# Substitutions in a minibinder for Thermoprotei flavin reductase

The target is a flavin reductase from Thermoprotei: MELADIFRDVMRRYPTGVTVVTSYLEGAPSGLTVNSFTSISIKPPTIGVFITTGSTGYRAIRSTGLYAVNILKHDQDWIAKRFSLDPPGKRFIDLRWFRSRVLGLPVISDSLAYIEAKVVSEIDIADHTLFVGEVVSAEILNDAEPLVYHMRTYKKV

The starting minibinder, 68 residues long: LTREERIELIEEMIRATEAEFGRASRGFFELMKAAGGEEAKRIDKVQDKVLKPFVERLRALDALLAAQ

Predicted starting complex, target first:
Amino acid sequence: MELADIFRDVMRRYPTGVTVVTSYLEGAPSGLTVNSFTSISIKPPTIGVFITTGSTGYRAIRSTGLYAVNILKHDQDWIAKRFSLDPPGKRFIDLRWFRSRVLGLPVISDSLAYIEAKVVSEIDIADHTLFVGEVVSAEILNDAEPLVYHMRTYKKV
Amino acid sequence: LTREERIELIEEMIRATEAEFGRASRGFFELMKAAGGEEAKRIDKVQDKVLKPFVERLRALDALLAAQ
């Protein structure tokens, strides 16, 4: 009965939205599924994402200093699974995406919304890095219900 | 060139542009972090001017690829 196991079980009861965080790595679009996204401030508009240090996602955001947050809608659990389970080089194959308005970052088509940000701070905390981003643009793409992650399962509202 | 060969060439041009864009953007982040304050704001405006042509170039190449 380890504290880590109990802590994991407790956190599973906390429902989250689901995002895919995108950038570029070595001249290619890069993305990973993230539910550790948060809004930090409205003035100035500021967000944060926690990325496993040393991961492909970490290397992508570090290499550009830029990232987009793609908020997934209720029927995009297959995208959430692809961006968590598939090899990084296969995630964008046969996926509709476009470049964001200001920074040209990968945006997943038919997501609820996206936010594009410039990194303003990188903070190492345990085995993760917090990438604090100042928002340069945001756009609502449709009015669908969100994808939710709860009890290790993707759900709709 | 065959259609397939044209696609490969355009995709190579896109990848090269994306790589250059990433390096430039990271360079500006490092410059702004080092400078801080009002100088960082000035560098941010320079970054916007430098990065905008890369985004426009990528869009033009995307359109060229789509026309194949």
């Amino acid at each position: 009965m380890e504290l880590a196991d109990i802590f994991r079980d407790v956190m599973r009861r906390y429902p989250t939205g689901v995002t895919v965080v995108t950038s570029y790595l070595e001249g290619a679009p890069s993305g990973l599924t993230v539910n550790s996204f948060t809004s930090i401030s409205i003035k100035p508009p500021t967000i944060g994402v926690f990325i496993t240090t040393g991961s492909t996602g970490y290397r992508a955001i570090r290499s550009t200093g830029l990232y987009a947050v793609n908020i997934l809608k209720h029927d995009q659990d297959w995208i959430a699974k692809r961006f968590s389970l598939d090899p990084p080089g296969k995630r964008f194959i046969d996926l509709r995406w476009f470049r964001s308005r200001v920074l040209g970052l990968p945006v997943i088509s038919d997501s609820l919304a996206y936010i594009e940000a410039k990194v303003v701070s990188e903070i190492d905390i345990a085995d993760h890095t917090l990438f604090v981003g100042e928002v340069v643009s945001a756009e609502i793409l449709n009015d669908a219900e969100p994808l939710v992650y709860h009890m290790r399962t993707y759900k709709k509202v | 060139l065959t259609r397939e060969e044209r696609i490969e060439l355009i995709e190579e041009m896109i990848r090269a542009t994306e790589a250059e864009f990433g390096r430039a953007s990271r360079g500006f982040f490092e410059l702004m972090k080092a400078a801080g304050g009002e100088e960082a704001k000035r560098i941010d405006k320079v970054q916007d001017k430098v990065l905008k042509p890369f985004v426009e170039r990528l869009r033009a190449l995307d359109a060229l690829l789509a026309a194949q």

All structures and binding outcomes here are computational predictions, and none came from an assay.

## The first helix beside target Leu66

Lysine in place of binder Phe21 rendered the design far less potent in predicted binding. The phenyl ring had rested against target Tyr24, Leu66 and Leu103, and the variant could not be placed reliably on the target. In this sequence, putting a charge against that greasy patch was probably costly.

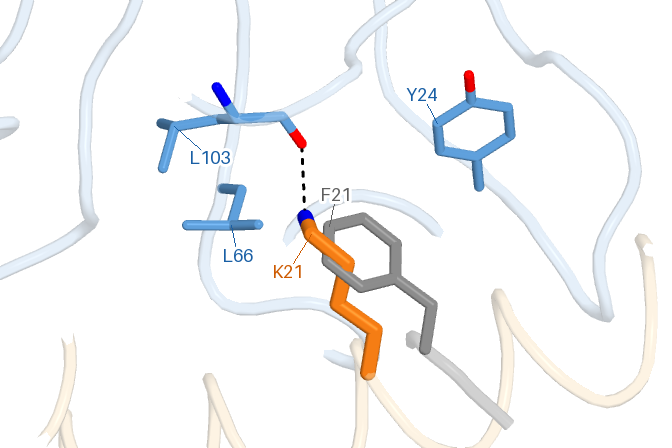
Lysine in place of Phe21 near target Tyr24, Leu66 and Leu103, with the old side chain gray, the new one orange and target residues blue. These views use one predicted model apiece and draw its polar contacts as dashes; the text follows the consensus of the predictions, so the two can differ.

Benchmarked against the parent sequence, the variant with glutamine in place of Ser25 ranked lower for predicted binding. Serine had hydrogen-bonded to the backbone of target Thr64 while nestling against Leu66. The variant's pose was uncertain, but glutamine may be too long for such a close approach.

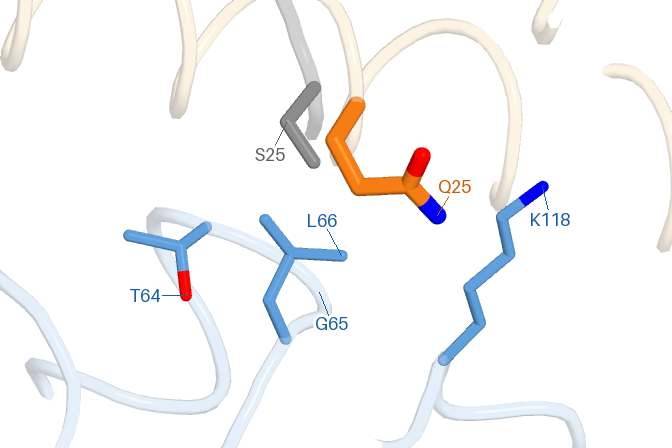
Glutamine in place of Ser25, with target Thr64, Gly65, Leu66 and Lys118.

## The second helix

The variant with phenylalanine in place of Asp62 looked like a far worse binder in the predictions. Aspartate had lain against target Arg99 and formed a salt bridge with it. An uncharged ring cannot make that bridge, which may be why no convincing complex emerged.

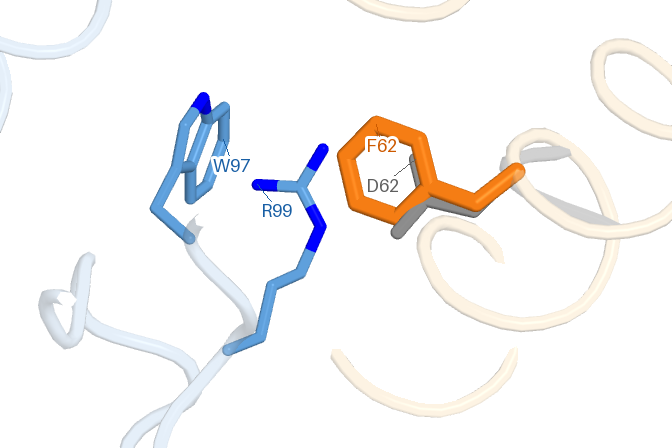
Phenylalanine in place of Asp62, laid onto the earlier design's pose, with target Trp97 and Arg99.

Tryptophan in place of Asp48, together with leucine in place of Val55, weakened predicted binding. Asp48 had formed a salt bridge with target Lys118, and Val55 had sat against target Leu103 and Gly104. The pose became unreliable, and the lost charge, the added bulk or both could have been responsible.

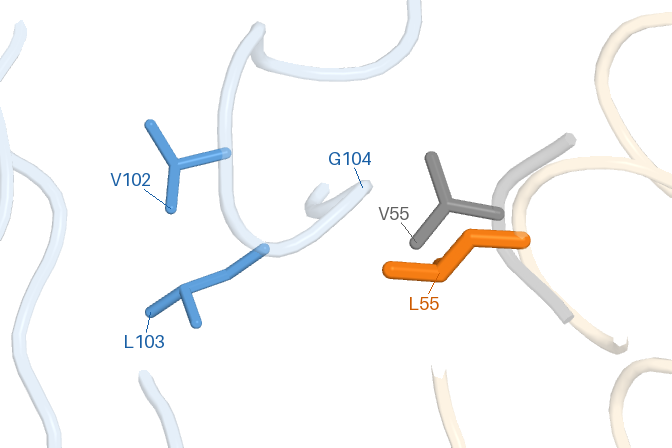
Leucine in place of Val55, with target Val102, Leu103 and Gly104.

Against the parent sequence, glutamine in place of Val55 ranked far lower for predicted binding. This variant also lacked a dependable pose. The surface at target Leu103 and Gly104 seems to suit a compact hydrophobic side chain better than a longer, polar one.

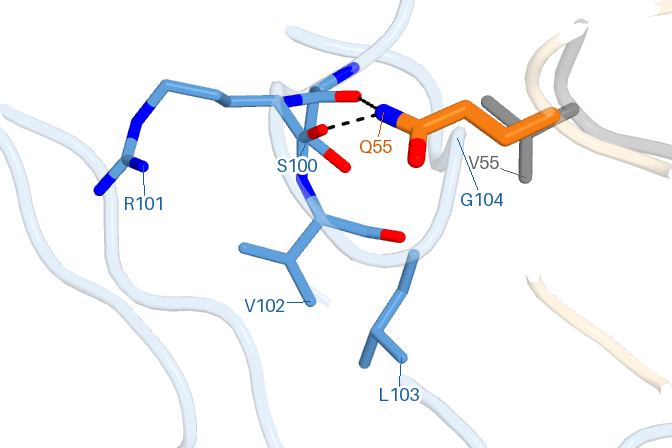
Glutamine in place of Val55, with target Ser100 through Gly104.

With glutamate in place of Pro53, the design looked like a far better binder in the modelling. Neither residue made consistent contact with the target, so contacts do not explain the gain. Proline lacks the backbone NH that a helix uses for hydrogen bonding, and removing it may have steadied the second helix. This variant became the parent sequence.

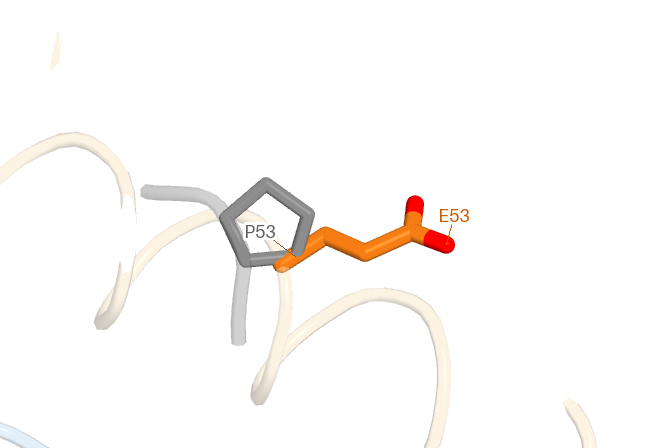
Glutamate in place of Pro53, with no target residue close enough to be drawn.

## The target's loops and strands

Glutamine in place of Ala19, combined with lysine in place of Gln47, made the binder far less potent in the predictions. Alanine had only grazed target Gly27, whereas Gln19 leaned on both Glu26 and Gly27. Position 47 just brushed target Lys118 before and after, though the substitution put two positive groups near each other. Binder Arg26 also lost its backbone-to-backbone hydrogen bond with target Thr64. Neither substitution was tested alone, so the cause remained open.

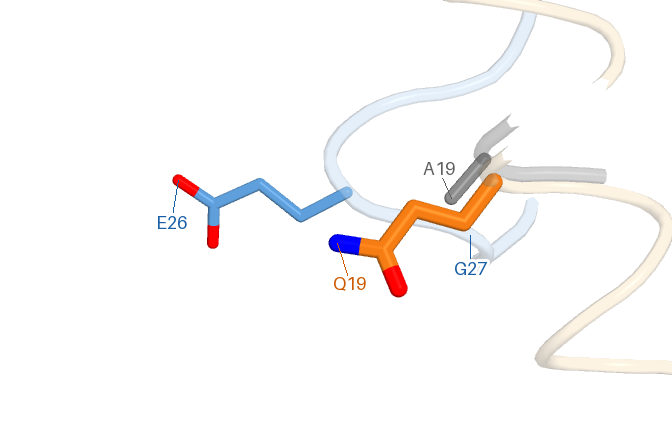
Glutamine in place of Ala19, with target Glu26 and Gly27.

Compared with the parent sequence, the variant with glutamate in place of Asp48 and tyrosine in place of Leu58 ranked far lower for predicted binding. Asp48 had paired with target Lys118, and Leu58 had rested on target Arg99. Both replacements were larger and might have disturbed the fit, but the pose was too uncertain to say how.

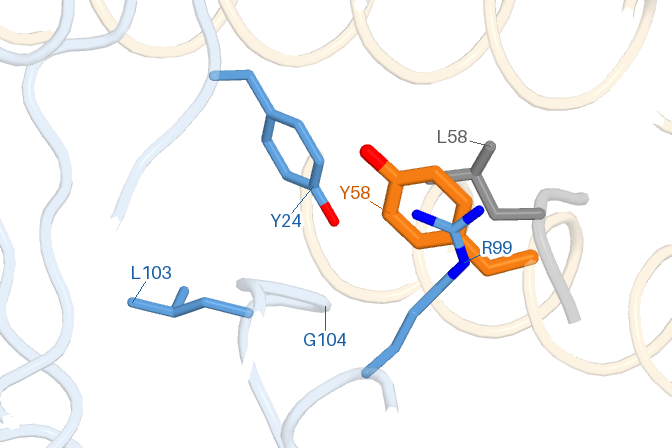
Tyrosine in place of Leu58, with target Tyr24, Arg99, Leu103 and Gly104.

The variant with tryptophan in place of Phe29 looked like a worse binder in the computed comparison. Phenylalanine had covered target Val119, Val120 and Glu122, while tryptophan kept only the two valines. Its larger double ring may have fitted less comfortably on this strand.

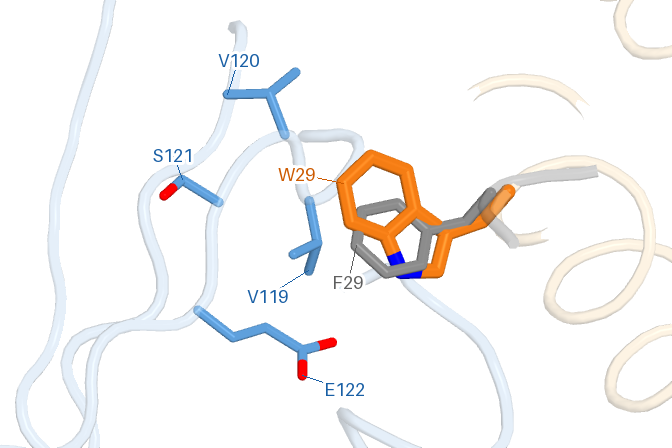
Tryptophan in place of Phe29, with target Val119, Val120, Ser121 and Glu122.

Isoleucine in place of Arg26 left the binder far weaker by prediction. The arginine had lain along target Arg62, Ser63 and Thr64, hydrogen-bonded to the backbones of Arg62 and Thr64, and formed a salt bridge with Glu122. Isoleucine has neither the reach nor the charge, and the variant found no clear placement. Those interactions apparently outweighed any repulsion between the two arginines.

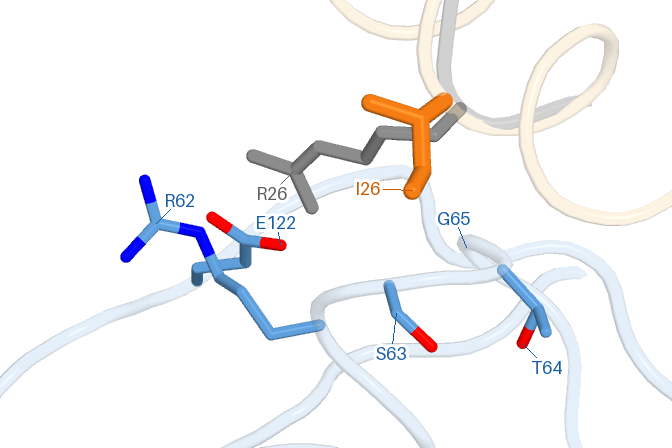
Isoleucine in place of Arg26, laid onto the earlier design's pose, with target Arg62 through Gly65 and Glu122.

## Around target Arg99 and Lys118

Set against the parent sequence, glutamate in place of Asp62 ranked far lower for predicted binding. Both acids lay against target Arg99 and formed a salt bridge with it, so the contacts offer no explanation. The longer side chain might have held that bridge in a less favorable geometry.

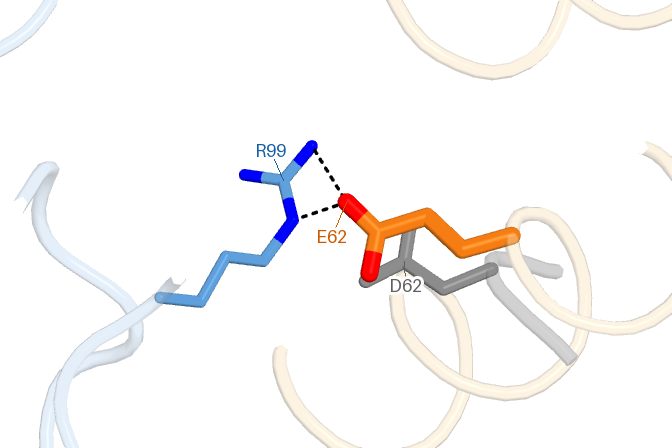
Glutamate in place of Asp62, with target Arg99.

The variant with glutamate in place of Asp44 looked like a better binder in the predictions. It kept the salt bridge to target Lys118, although it also came near the negatively charged target Glu134. Extra reach, or glutamate's greater preference for helices, may have more than offset that repulsion. Glu44 joined Glu53 in the parent sequence.

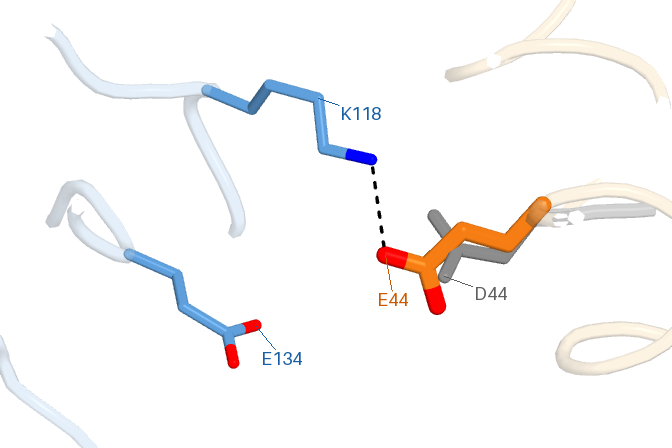
Glutamate in place of Asp44, with target Lys118 and Glu134.

## The strand at target Val119 and Val120

Tyrosine in place of Phe29 left predicted potency about the same, and phenylalanine was retained. Tyrosine stayed on target Val119 and Val120 but, like tryptophan, gave up Glu122. Losing that contact therefore seems insufficient to explain tryptophan's result, and ring size or shape is the likelier reason.

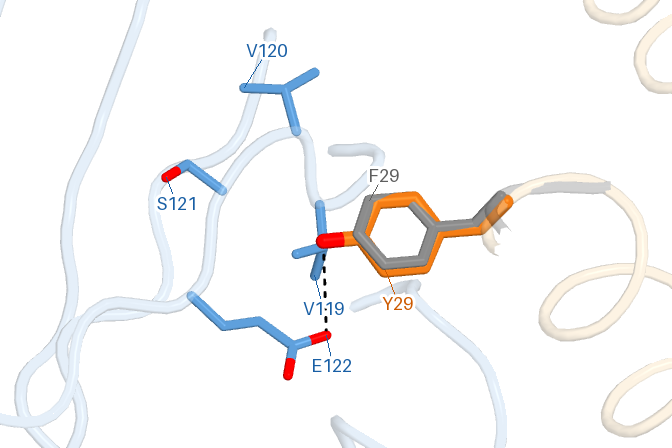
Tyrosine in place of Phe29, with target Val119, Val120, Ser121 and Glu122.

## From target Arg99 to the Thr64 region

Benchmarked against the parent sequence that now carried Glu44, glutamate in place of Asp62 ranked lower for predicted binding. It preserved the salt bridge and added packing against target Arg99, but binder Val55 lost touch with target Gly104. Results in two backgrounds thus suggested that length matters here as well as charge.

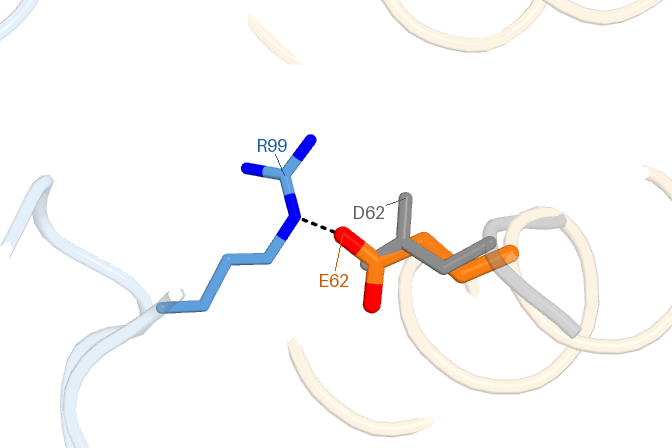
Glutamate in place of Asp62, with target Arg99.

The variant with glutamine in place of Gly22 and threonine in place of Gln47 looked like a far worse binder in the modelling. Gly22 had skimmed target Ser63 and Thr64, and in this parent Gln47 had hydrogen-bonded to target Lys118. No trustworthy pose emerged. Crowding at position 22 and lost reach at position 47 were both plausible causes.

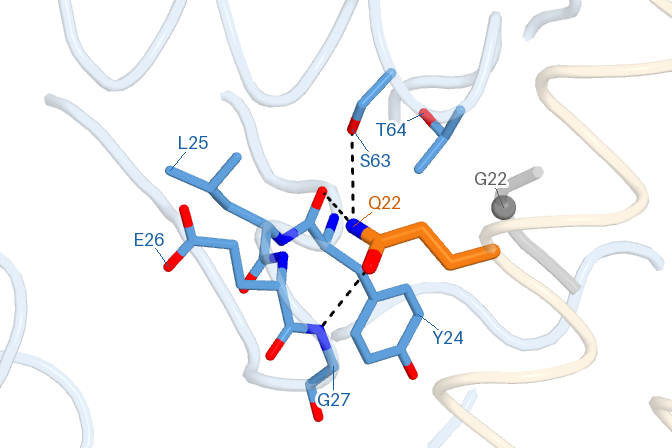
Glutamine in place of Gly22, with target Tyr24 through Gly27, Ser63 and Thr64.

Lysine in place of Arg59 made the binder neither more nor less potent by prediction, and arginine stayed. Arginine had hydrogen-bonded to the backbones of target Ser100 and Arg101, whereas lysine made only glancing contact with Arg101. Those bonds apparently added little, perhaps because water competes for them.

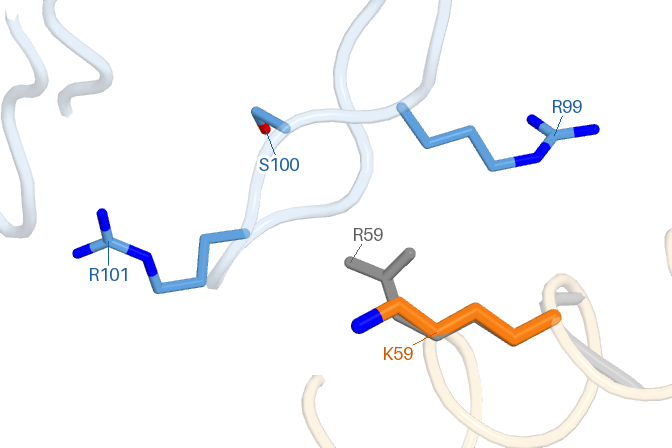
Lysine in place of Arg59, with target Arg99, Ser100 and Arg101.

## The first helix beside target Glu26

Compared with the parent sequence, the variant with leucine in place of Ala19 and lysine in place of Phe21 ranked higher for predicted binding. Leu19 settled against target Glu26, which alanine had scarcely reached. Lys21 traded the ring's packing on target Tyr24, Leu66 and Leu103 for a hydrogen bond to the Leu103 backbone. Binder Arg15 gained contact with target Gly27 and binder Glu18 a hydrogen bond to Tyr24, while binder Val55 lost contact with Gly104.

Both substitutions entered the parent sequence. Lys21 alone had fared far worse in the starting design, so its effect seems to depend on context. Leu19, Glu44 and Glu53 were all new since then, and none could be singled out as the reason.

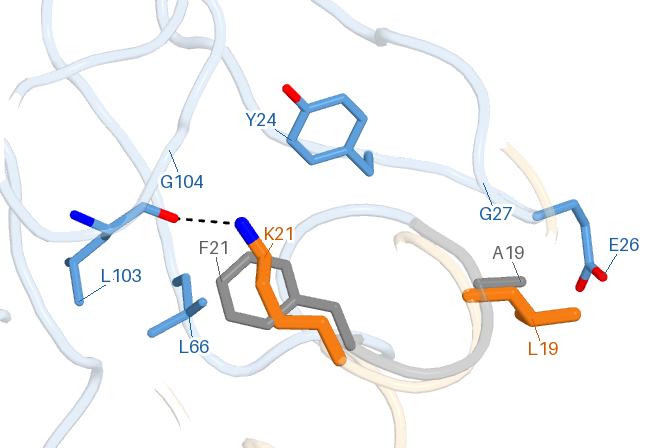
Lysine in place of Phe21 and leucine in place of Ala19, with target Tyr24, Glu26, Gly27, Leu66, Leu103 and Gly104.

With lysine in place of Gly22, the design looked like a far worse binder in the predictions. Glycine had made only light contact with target Ser63 and Thr64, and the variant had no reliable pose. As with the variant carrying Gln22, there may have been too little room for a long side chain.

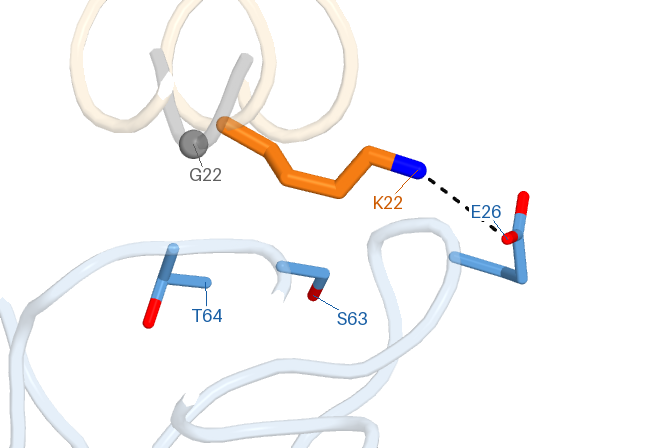
Lysine in place of Gly22, with target Glu26, Ser63 and Thr64.

## The whole interface

The best design carried Leu19, Lys21, Glu44 and Glu53. It had a confidently modelled interface and was predicted to bind far better than the starting design.

Its sequence: LTREERIELIEEMIRATELEKGRASRGFFELMKAAGGEEAKRIEKVQDKVLKEFVERLRALDALLAAQ

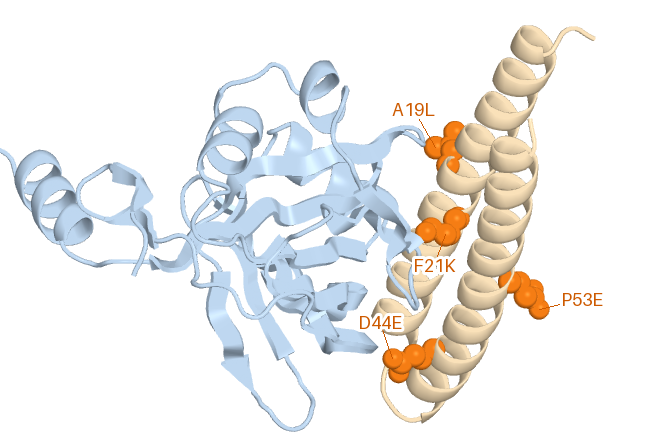
The final complex, with the target pale blue, the binder pale orange and side chains that differ from the start as orange spheres.

On the binder's first helix, the predictions favored a long, positive Arg26 spanning target Arg62 to Thr64 and reaching Glu122, with small residues nearby at Gly22 and Ser25. Position 29 suited a single aromatic ring over target Val119 and Val120. Leu19 and Lys21 were favored as a pair in the improved background. Glu18 bridged to target Arg99 but was never varied.

On the second helix, they favored acids facing the target's positive charges: Glu44 and Asp48 toward Lys118, and the short Asp62 toward Arg99. Compact, hydrophobic Val55 suited target Leu103, and position 59 accepted arginine or lysine. Gln47, Asp48 and Leu58 were changed only in paired substitutions, so the case for keeping them is less certain. The predictions argued against proline at 53, long side chains at 22 or 25, isoleucine at 26, tryptophan at 29, glutamine at 55, and glutamate or phenylalanine at 62.